# Side-chain edits at the interface between an antibody Fv and a DUF488 family protein

An arginine in a surface loop, two residues along from a tryptophan, marks the site considered here on a bacterial DUF488 family protein. The binder is an antibody Fv. All structures and outcomes below are predicted computationally, and none has been checked by experiment.

Target sequence: MTDFRVKRIYEAPSADDGLRVLVDRLWPRGMSKVRAHLVLWEKELTPSSELRSSFHHGEITYEEFAHRYRQELKASHAAENFVAGLSAATVTLLTAVSDEEHSHIPVLLAALEAASSTAT

Starting Fv: VH: QITLKESGPTLVKPTQTLTLTCSFSGFSLSTPNAGYGWIRQPPGKALEWLALISSNDKKYHTTSLKTRLTISKDTSKNQVVLTMTNMDPVDTATYYCARDYNPYSDEFAGFKIWGQGTTVTVSS VL: ELVLTQPPSVSAAPGQKVTISCSGSSSDLELLSISWYQQLPGTAPKLLIYDDDERESGIPDRFSGSKSGTSATLGITGLQTGDEADYYCGTEDIDTGSIVFGGGTELTVL

Predicted structure:
Amino acid sequence: MTDFRVKRIYEAPSADDGLRVLVDRLWPRGMSKVRAHLVLWEKELTPSSELRSSFHHGEITYEEFAHRYRQELKASHAAENFVAGLSAATVTLLTAVSDEEHSHIPVLLAALEAASSTAT
Amino acid sequence: QITLKESGPTLVKPTQTLTLTCSFSGFSLSTPNAGYGWIRQPPGKALEWLALISSNDKKYHTTSLKTRLTISKDTSKNQVVLTMTNMDPVDTATYYCARDYNPYSDEFAGFKIWGQGTTVTVSS
Amino acid sequence: ELVLTQPPSVSAAPGQKVTISCSGSSSDLELLSISWYQQLPGTAPKLLIYDDDERESGIPDRFSGSKSGTSATLGITGLQTGDEADYYCGTEDIDTGSIVFGGGTELTVL
């Protein structure tokens, strides 16, 4: 089973991070791929532009956002597809979001962990 | 109402150091997830990004000018300051400050709010 | 490093549609989010579009953005004489962390 971790992309990279994957739709302000030690940018794991916009504009609650994002992940099979292509034992999800608990991160992490359990 | 205003000298001699101040009203510079940039535009030419400072004091400079540029933020005065050394007549331009803000993340979404600009002439 | 290339000028009649292209020098543009700015004569730039196709608050829906491959497009329908301006695309260069603007496009409404 893959060990999934979460870090702010602005935190210092560690050798223990394993595969470093950006899971935000937009690029972190002022960051470069080299400074981030970024291996992958997986926009397909992120909420759709429409869903992200609705949440960020205050049109829907976080609970409705999280519900719709789970549905998007199920329909696309994005989490399962990403896990199926992994060869790393540790994957660190990188994000620039300020409030991880009220973001796409908890939903994505749960989906990836579930997909990893099923694959092995 | 959020506003930005550039201030500083309008005439500078070659080799002098330019110091420009952007004053912000209607919000605090301690607001998280913001970036404060400087962009210049020579007469009749394209926009050129110079530098940006984030709400957490990360600083970024255009590669070609990074040795000449310093950007800083004074949260107590609600001001962002750009310093550019060794001015030359080719640096004659209108200088804008601008704000990029995303309430949910430190992602660049674009400069949503701009100052009116200040024109700086570099001449003997 | 990243260069954004725009046509120097475009023109069309009032009421017509125009498109303005923005081409990246790198395939990284497929991943990057493009913003579009309008600069009316003698004024500061104004954000129109961000994240490729999201209109900024207060921007009419006759302005639209899209991106395919390494090319982004600003579309303007129902052209008005007040739309005469310079238009710039912008993004971040993920190799340097710098912000990059295109060379600008002068729109003339004839």

Numbering is sequential along each chain and follows no antibody scheme. Binder residues are labelled heavy-chain or light-chain, and unlabelled residues belong to the target.

The arginine is R29. At the start it forms salt bridges with heavy-chain D100 and D106 in CDR-H3, a loop whose backbone also hydrogen-bonds to that of W27, R29, A96 and S98. The light chain lies against W27 and W41 and pairs acidic side chains with R25 and K33. Each design is made from, and compared with, the best one so far, called the working design.

(1) Heavy-chain N102T, in CDR-H3, is predicted to be favorable for binding. The asparagine only grazes L26, R29, R52 and H56, and the threonine keeps no steady contact. Nearby, heavy-chain P103 now rests on H56 and heavy-chain S105 hydrogen-bonds to the A96 backbone, while heavy-chain E107 loses packing against D24 and W27. The benefit may therefore be indirect, arising from how the loop settles. The edit is carried forward.

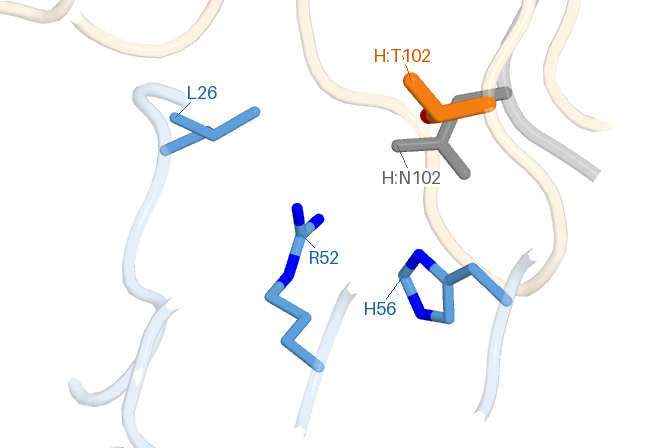
Heavy-chain N102T beside L26, R52 and H56, with the old side chain gray, the new one orange and the target's residues blue. Throughout, dashed lines are the polar contacts of just the one model drawn; the description keeps to bonds found in a majority of the models.

(2) In the modelled complex, the heavy-chain Y104N variant binds more favorably than the working design. This CDR-H3 tyrosine lies against F55 and H56. Asparagine gives up that packing, keeps the backbone pairing with S98, settles against D99 and hydrogen-bonds to the backbone of D99 and H102. A short amide appears to suit this exposed stretch of main chain better than the ring suits the neighboring helix. The edit joins the working design.

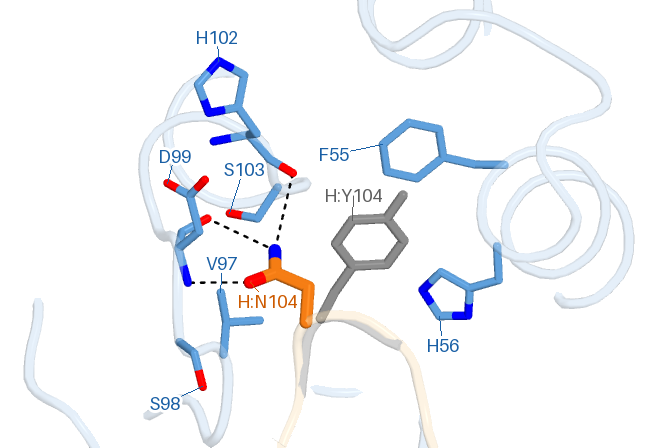
Heavy-chain Y104N with target residues F55, H56, S98, D99 and H102.

(3) The model suggests that light-chain G97F, in CDR-L3, leaves affinity lower than before. Glycine makes only faint contact with G30, M31 and S32. Phenylalanine presses against R29 and G30, and light-chain E92 loses its hydrogen bond to the G30 backbone. The ring may crowd this turn of the target, so that the added contact brings no benefit. Glycine stays.

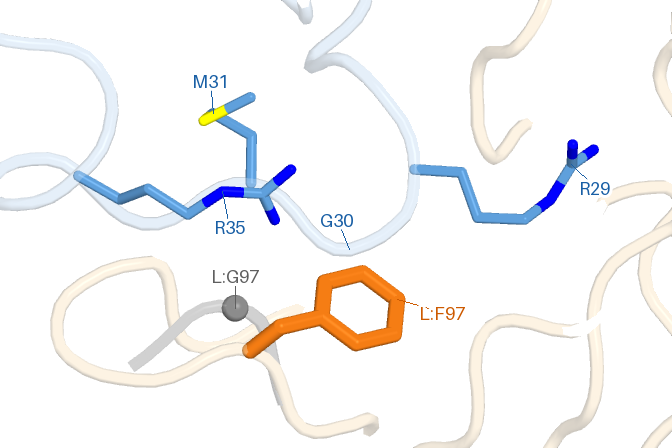
Light-chain G97F with target residues R29, G30, M31 and R35.

(4) Light-chain D95Q, also in CDR-L3, roughly ties with the working design in predicted binding. Aspartate forms a salt bridge with K33, whereas the neutral glutamine scarcely reaches S32 and K33. The bridge from light-chain D28 to K33 also disappears. These charge pairs seem to contribute little, perhaps because water competes for them. The edit is not adopted.

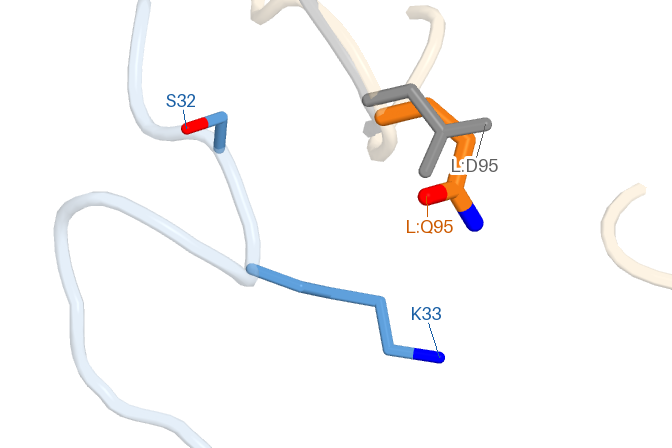
Light-chain D95Q with target residues S32 and K33.

(5) Given light-chain D51S, in CDR-L2, the Fv is expected to bind the target worse. Aspartate sits against R25 and L26 and forms a salt bridge with R25, while the shorter, uncharged serine hardly meets either. Light-chain L32 also leaves W41. A new bridge from light-chain E54 to R52 apparently does not compensate, which suggests that R25 is best met by an acid. Aspartate is retained.

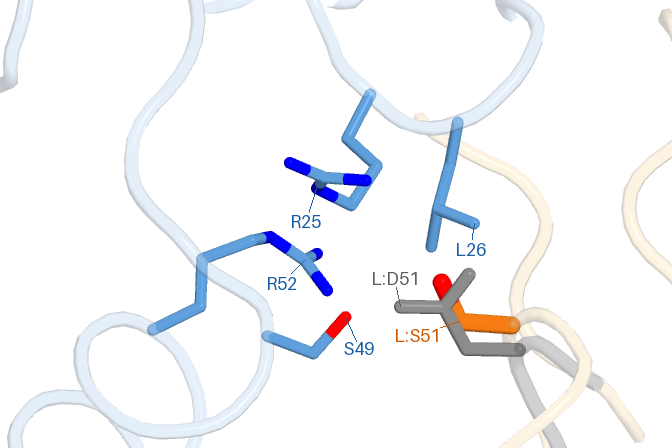
Light-chain D51S with target residues R25, L26, S49 and R52.

(6) Heavy-chain N104Q is predicted to be strongly unfavorable. Glutamine preserves the backbone pairing with S98, but lies against F55 and lacks the asparagine's hydrogen bonds to the D99 and H102 backbone. Heavy-chain D106 also loses its salt bridge with R8, although it gains a hydrogen bond to Y10. Since the amide is unchanged, the likely cause is the extra methylene, which carries it away from its partners. Asparagine stays.

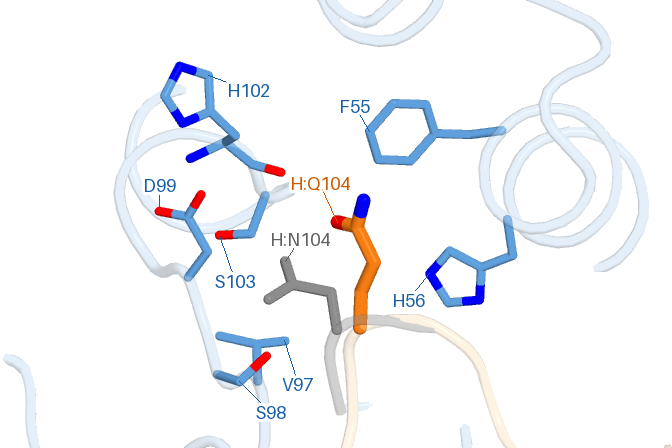
Heavy-chain N104Q with target residues F55, S98, D99 and H102.

(7) In the computed complex, the light-chain E92I variant binds far more favorably than the working design. The CDR-L3 glutamate lies against W27 and hydrogen-bonds to the G30 backbone. Isoleucine keeps only the W27 contact, and light-chain L32 slips off W41, so the contacts alone do not explain the gain. Plausibly, a hydrocarbon covers the tryptophan without the cost of stripping water from a carboxylate. The edit is carried forward.

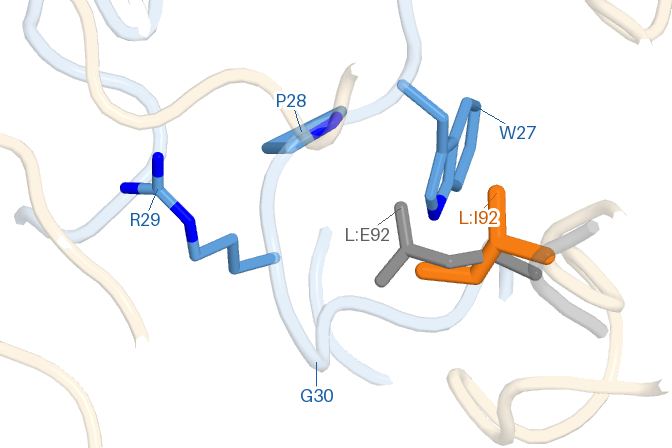
Light-chain E92I with target residues W27, P28, R29 and G30.

(8) The model suggests that heavy-chain E107K, in CDR-H3, leaves affinity much lower than before. Glutamate sits close to the like-charged D24, but forms a salt bridge with R52 and hydrogen-bonds to the backbone of R25 and L26. Lysine pairs with D24 at the expense of those interactions. The pocket seems to favor a carboxylate despite the nearby acid, so removing an apparent repulsion can cost more than it returns. The edit is discarded.

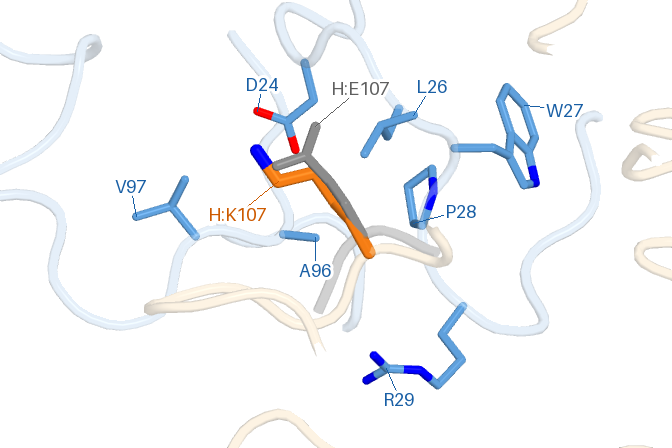
Heavy-chain E107K with target residues D24, L26, W27, R29 and A96.

(9) Between heavy-chain G35R and the working design, the predicted advantage lies heavily with the working design. The CDR-H1 glycine is only just in reach of R29. Arginine brings its own positive charge against that residue, and the salt bridge from heavy-chain D106 to R29 is lost, as is the hydrogen bond from heavy-chain Y60 to the R29 backbone. Repulsion and crowding probably both contribute. Glycine is kept.

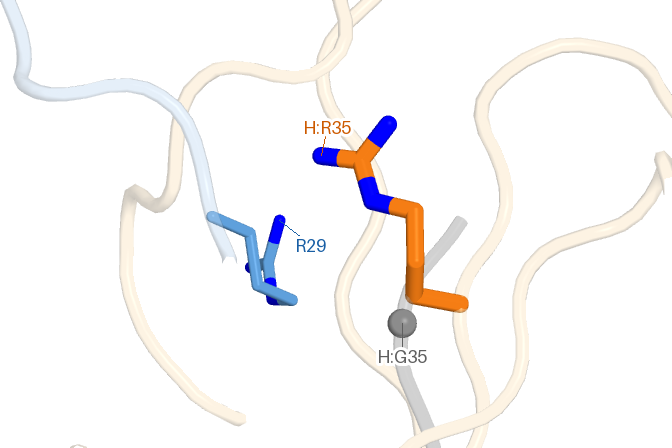
Heavy-chain G35R with target residue R29.

(10) Given heavy-chain D100K, the Fv is expected to bind far worse. The aspartate, at the base of CDR-H3, forms a salt bridge with R29. The variant cannot be placed reliably on the target, so its contacts are unknown. A reasonable inference is that reversing the charge turns attraction to R29 into repulsion. The working design is unchanged.

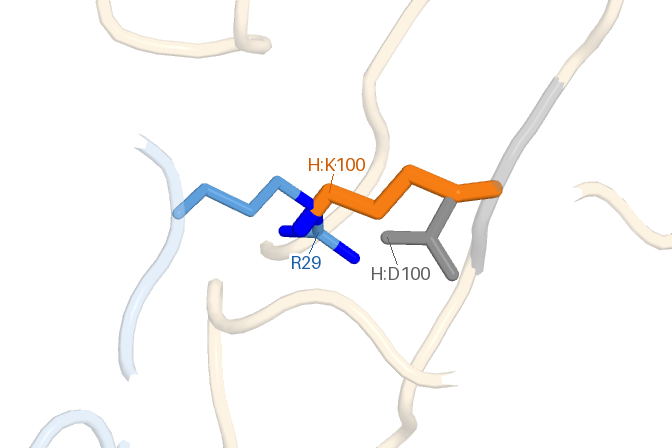
Heavy-chain D100K with target residue R29, the variant laid onto the pose of the working design.

(11) Heavy-chain N33G, in CDR-H1, is predicted to have essentially no effect on binding. The side-chain hydrogen bond to S98 goes, as does the contact of heavy-chain F108 with R29, but glycine still bonds to R29 through its backbone. The asparagine side chain thus appears dispensable. With nothing gained, the edit is not adopted.

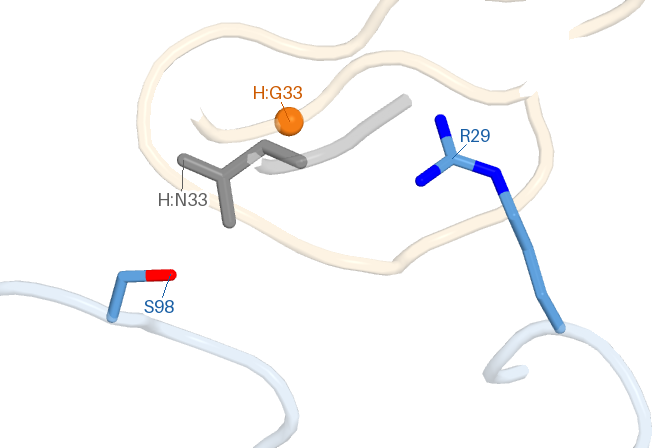
Heavy-chain N33G with target residues R29 and S98.

(12) In the modelled complex, the light-chain L31E variant binds about as favorably as the working design. At this CDR-L1 position, glutamate retains the leucine's packing against W41 and its backbone hydrogen bond to K43. It adds a salt bridge with K33, but light-chain D28 and D95 lose theirs. The lysine seems merely to exchange partners, and leucine stays.

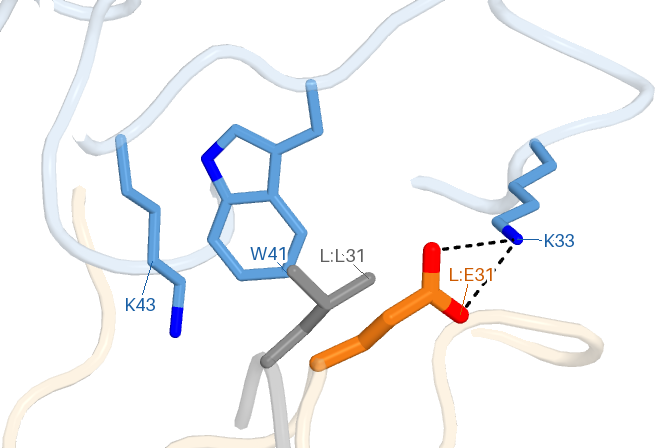
Light-chain L31E with target residues K33, W41 and K43.

(13) The model suggests that heavy-chain E107Y leaves affinity far lower than before. Tyrosine still lies against D24 and L26 and keeps the backbone hydrogen bond to R29. Like lysine, however, it lacks the bridge to R52 and the bonds to the R25 and L26 backbone. That a neutral ring and a cation both fare so poorly points to the carboxylate's interactions as the important ones. Glutamate is retained.

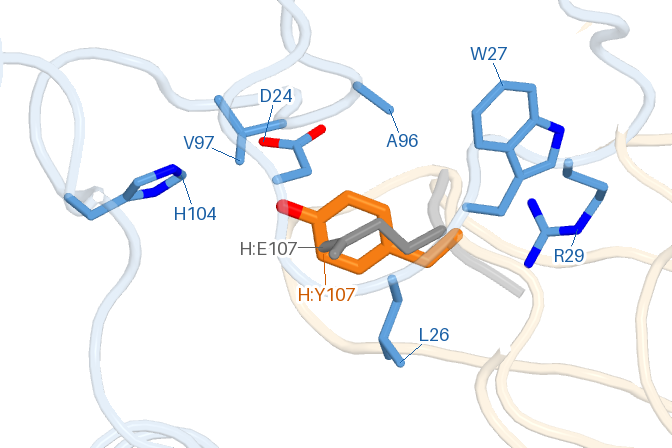
Heavy-chain E107Y with target residues D24, L26, W27 and R29.

(14) When light-chain D95W is set against the working design, predicted binding favors the working design. Tryptophan leans on K33 in place of the salt bridge. Light-chain D28 also loses its bridge to K33, and light-chain E54 its hydrogen bond to S49. Because glutamine sheds the same bridges without penalty, the cost more likely comes from the bulky ring than from the missing charge. The edit is set aside.

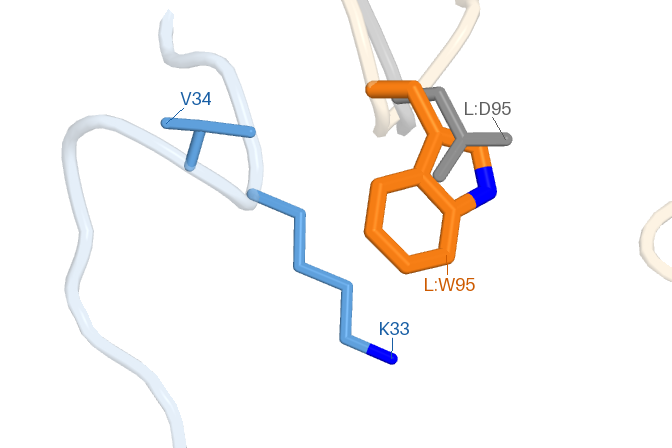
Light-chain D95W with target residues K33 and V34.

(15) Given heavy-chain F108Y, in CDR-H3, the Fv is expected to bind much as before. Either residue pairs its backbone with that of W27 and rests against R29. The added hydroxyl finds no evident partner on the target, and heavy-chain Y60 loses its hydrogen bond to the R29 backbone at no apparent net cost. Phenylalanine stays.

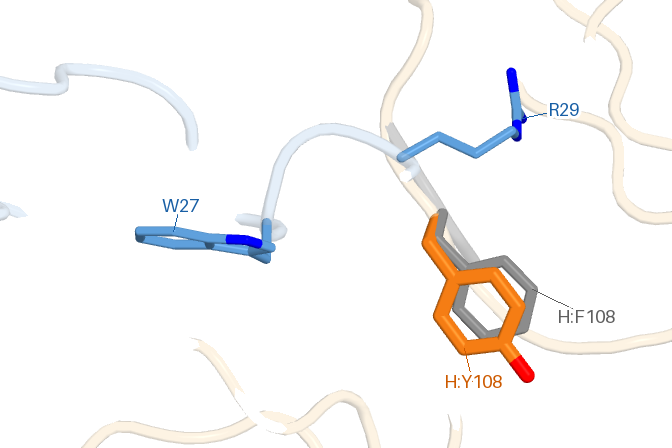
Heavy-chain F108Y with target residues W27 and R29.

(16) Heavy-chain A34S, in CDR-H1, is predicted to be strongly unfavorable. Alanine and serine alike only brush R29, so direct contacts do not account for the result. Elsewhere, heavy-chain N104 loses its hold on D99, and heavy-chain Y60 its bond to the R29 backbone. The hydroxyl may disturb the packing that supports the binding loops, although this is conjecture. Alanine is kept.

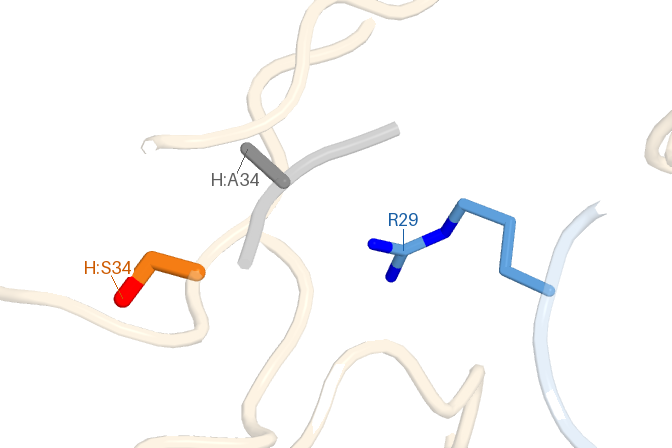
Heavy-chain A34S with target residue R29.

(17) In the computed complex, the heavy-chain D106P variant binds far less favorably than the working design. This CDR-H3 aspartate bridges R8 and R29 and pairs its backbone with R29 and A96. Proline lies against Y10 and A96 and keeps the backbone bond to R29, but it has neither a charge nor an amide hydrogen, and the salt bridges and the bond to A96 vanish. Neighboring heavy-chain E107 also loses its bond to the R25 backbone. Both charge and main-chain chemistry probably matter, and the edit is discarded.

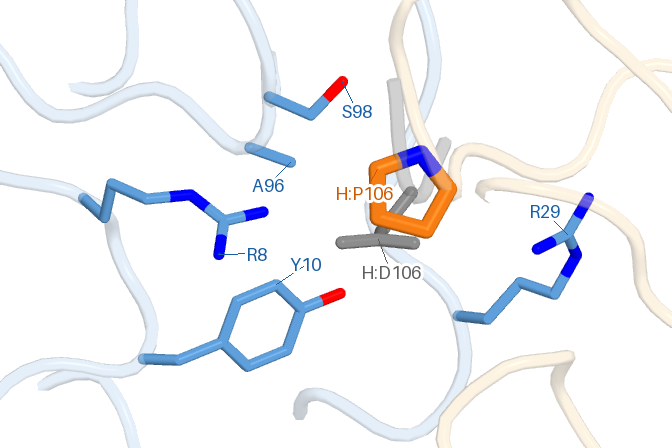
Heavy-chain D106P with target residues R8, Y10, R29 and A96.

The best design overall combines heavy-chain N102T/Y104N with light-chain E92I. It is predicted to bind far better than the starting Fv, and its interface is modelled with confidence.

Final Fv: VH: QITLKESGPTLVKPTQTLTLTCSFSGFSLSTPNAGYGWIRQPPGKALEWLALISSNDKKYHTTSLKTRLTISKDTSKNQVVLTMTNMDPVDTATYYCARDYTPNSDEFAGFKIWGQGTTVTVSS VL: ELVLTQPPSVSAAPGQKVTISCSGSSSDLELLSISWYQQLPGTAPKLLIYDDDERESGIPDRFSGSKSGTSATLGITGLQTGDEADYYCGTIDIDTGSIVFGGGTELTVL

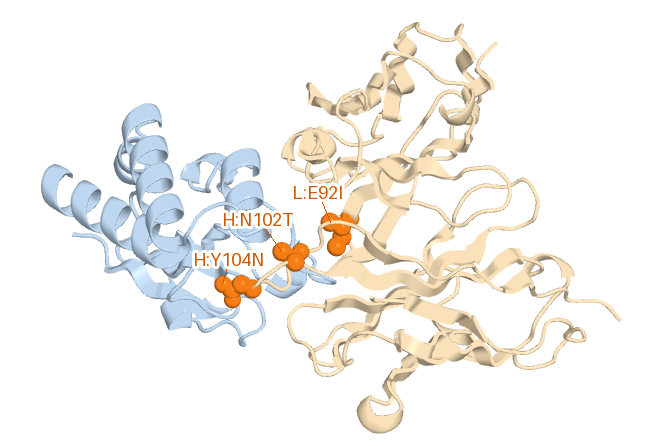
The whole final complex, with the target pale blue, the binder pale orange and the side chains of heavy-chain N102T/Y104N and light-chain E92I as orange spheres.

Against this target, the predictions favor an acidic CDR-H3 that meets the site's arginines while pairing with its exposed backbone. Carboxylates are preferred at heavy-chain 100 for R29, at heavy-chain 106 for R8 and R29, and at heavy-chain 107 for R52 and the backbone of R25 and L26. Light-chain D51 plays a similar part at R25. The predictions also favor the short amide of asparagine at heavy-chain 104, a nonpolar isoleucine against W27 at light-chain 92, and threonine over asparagine at heavy-chain 102.

There appears to be latitude for glycine at heavy-chain 33, tyrosine at heavy-chain 108, glutamate at light-chain 31 and glutamine at light-chain 95. The changes to avoid, on these predictions, are removing the central acids, placing positive charge beside R29, lengthening the amide at heavy-chain 104, introducing large rings at light-chain 95 or 97, and enlarging the small residues at heavy-chain 34 and 35.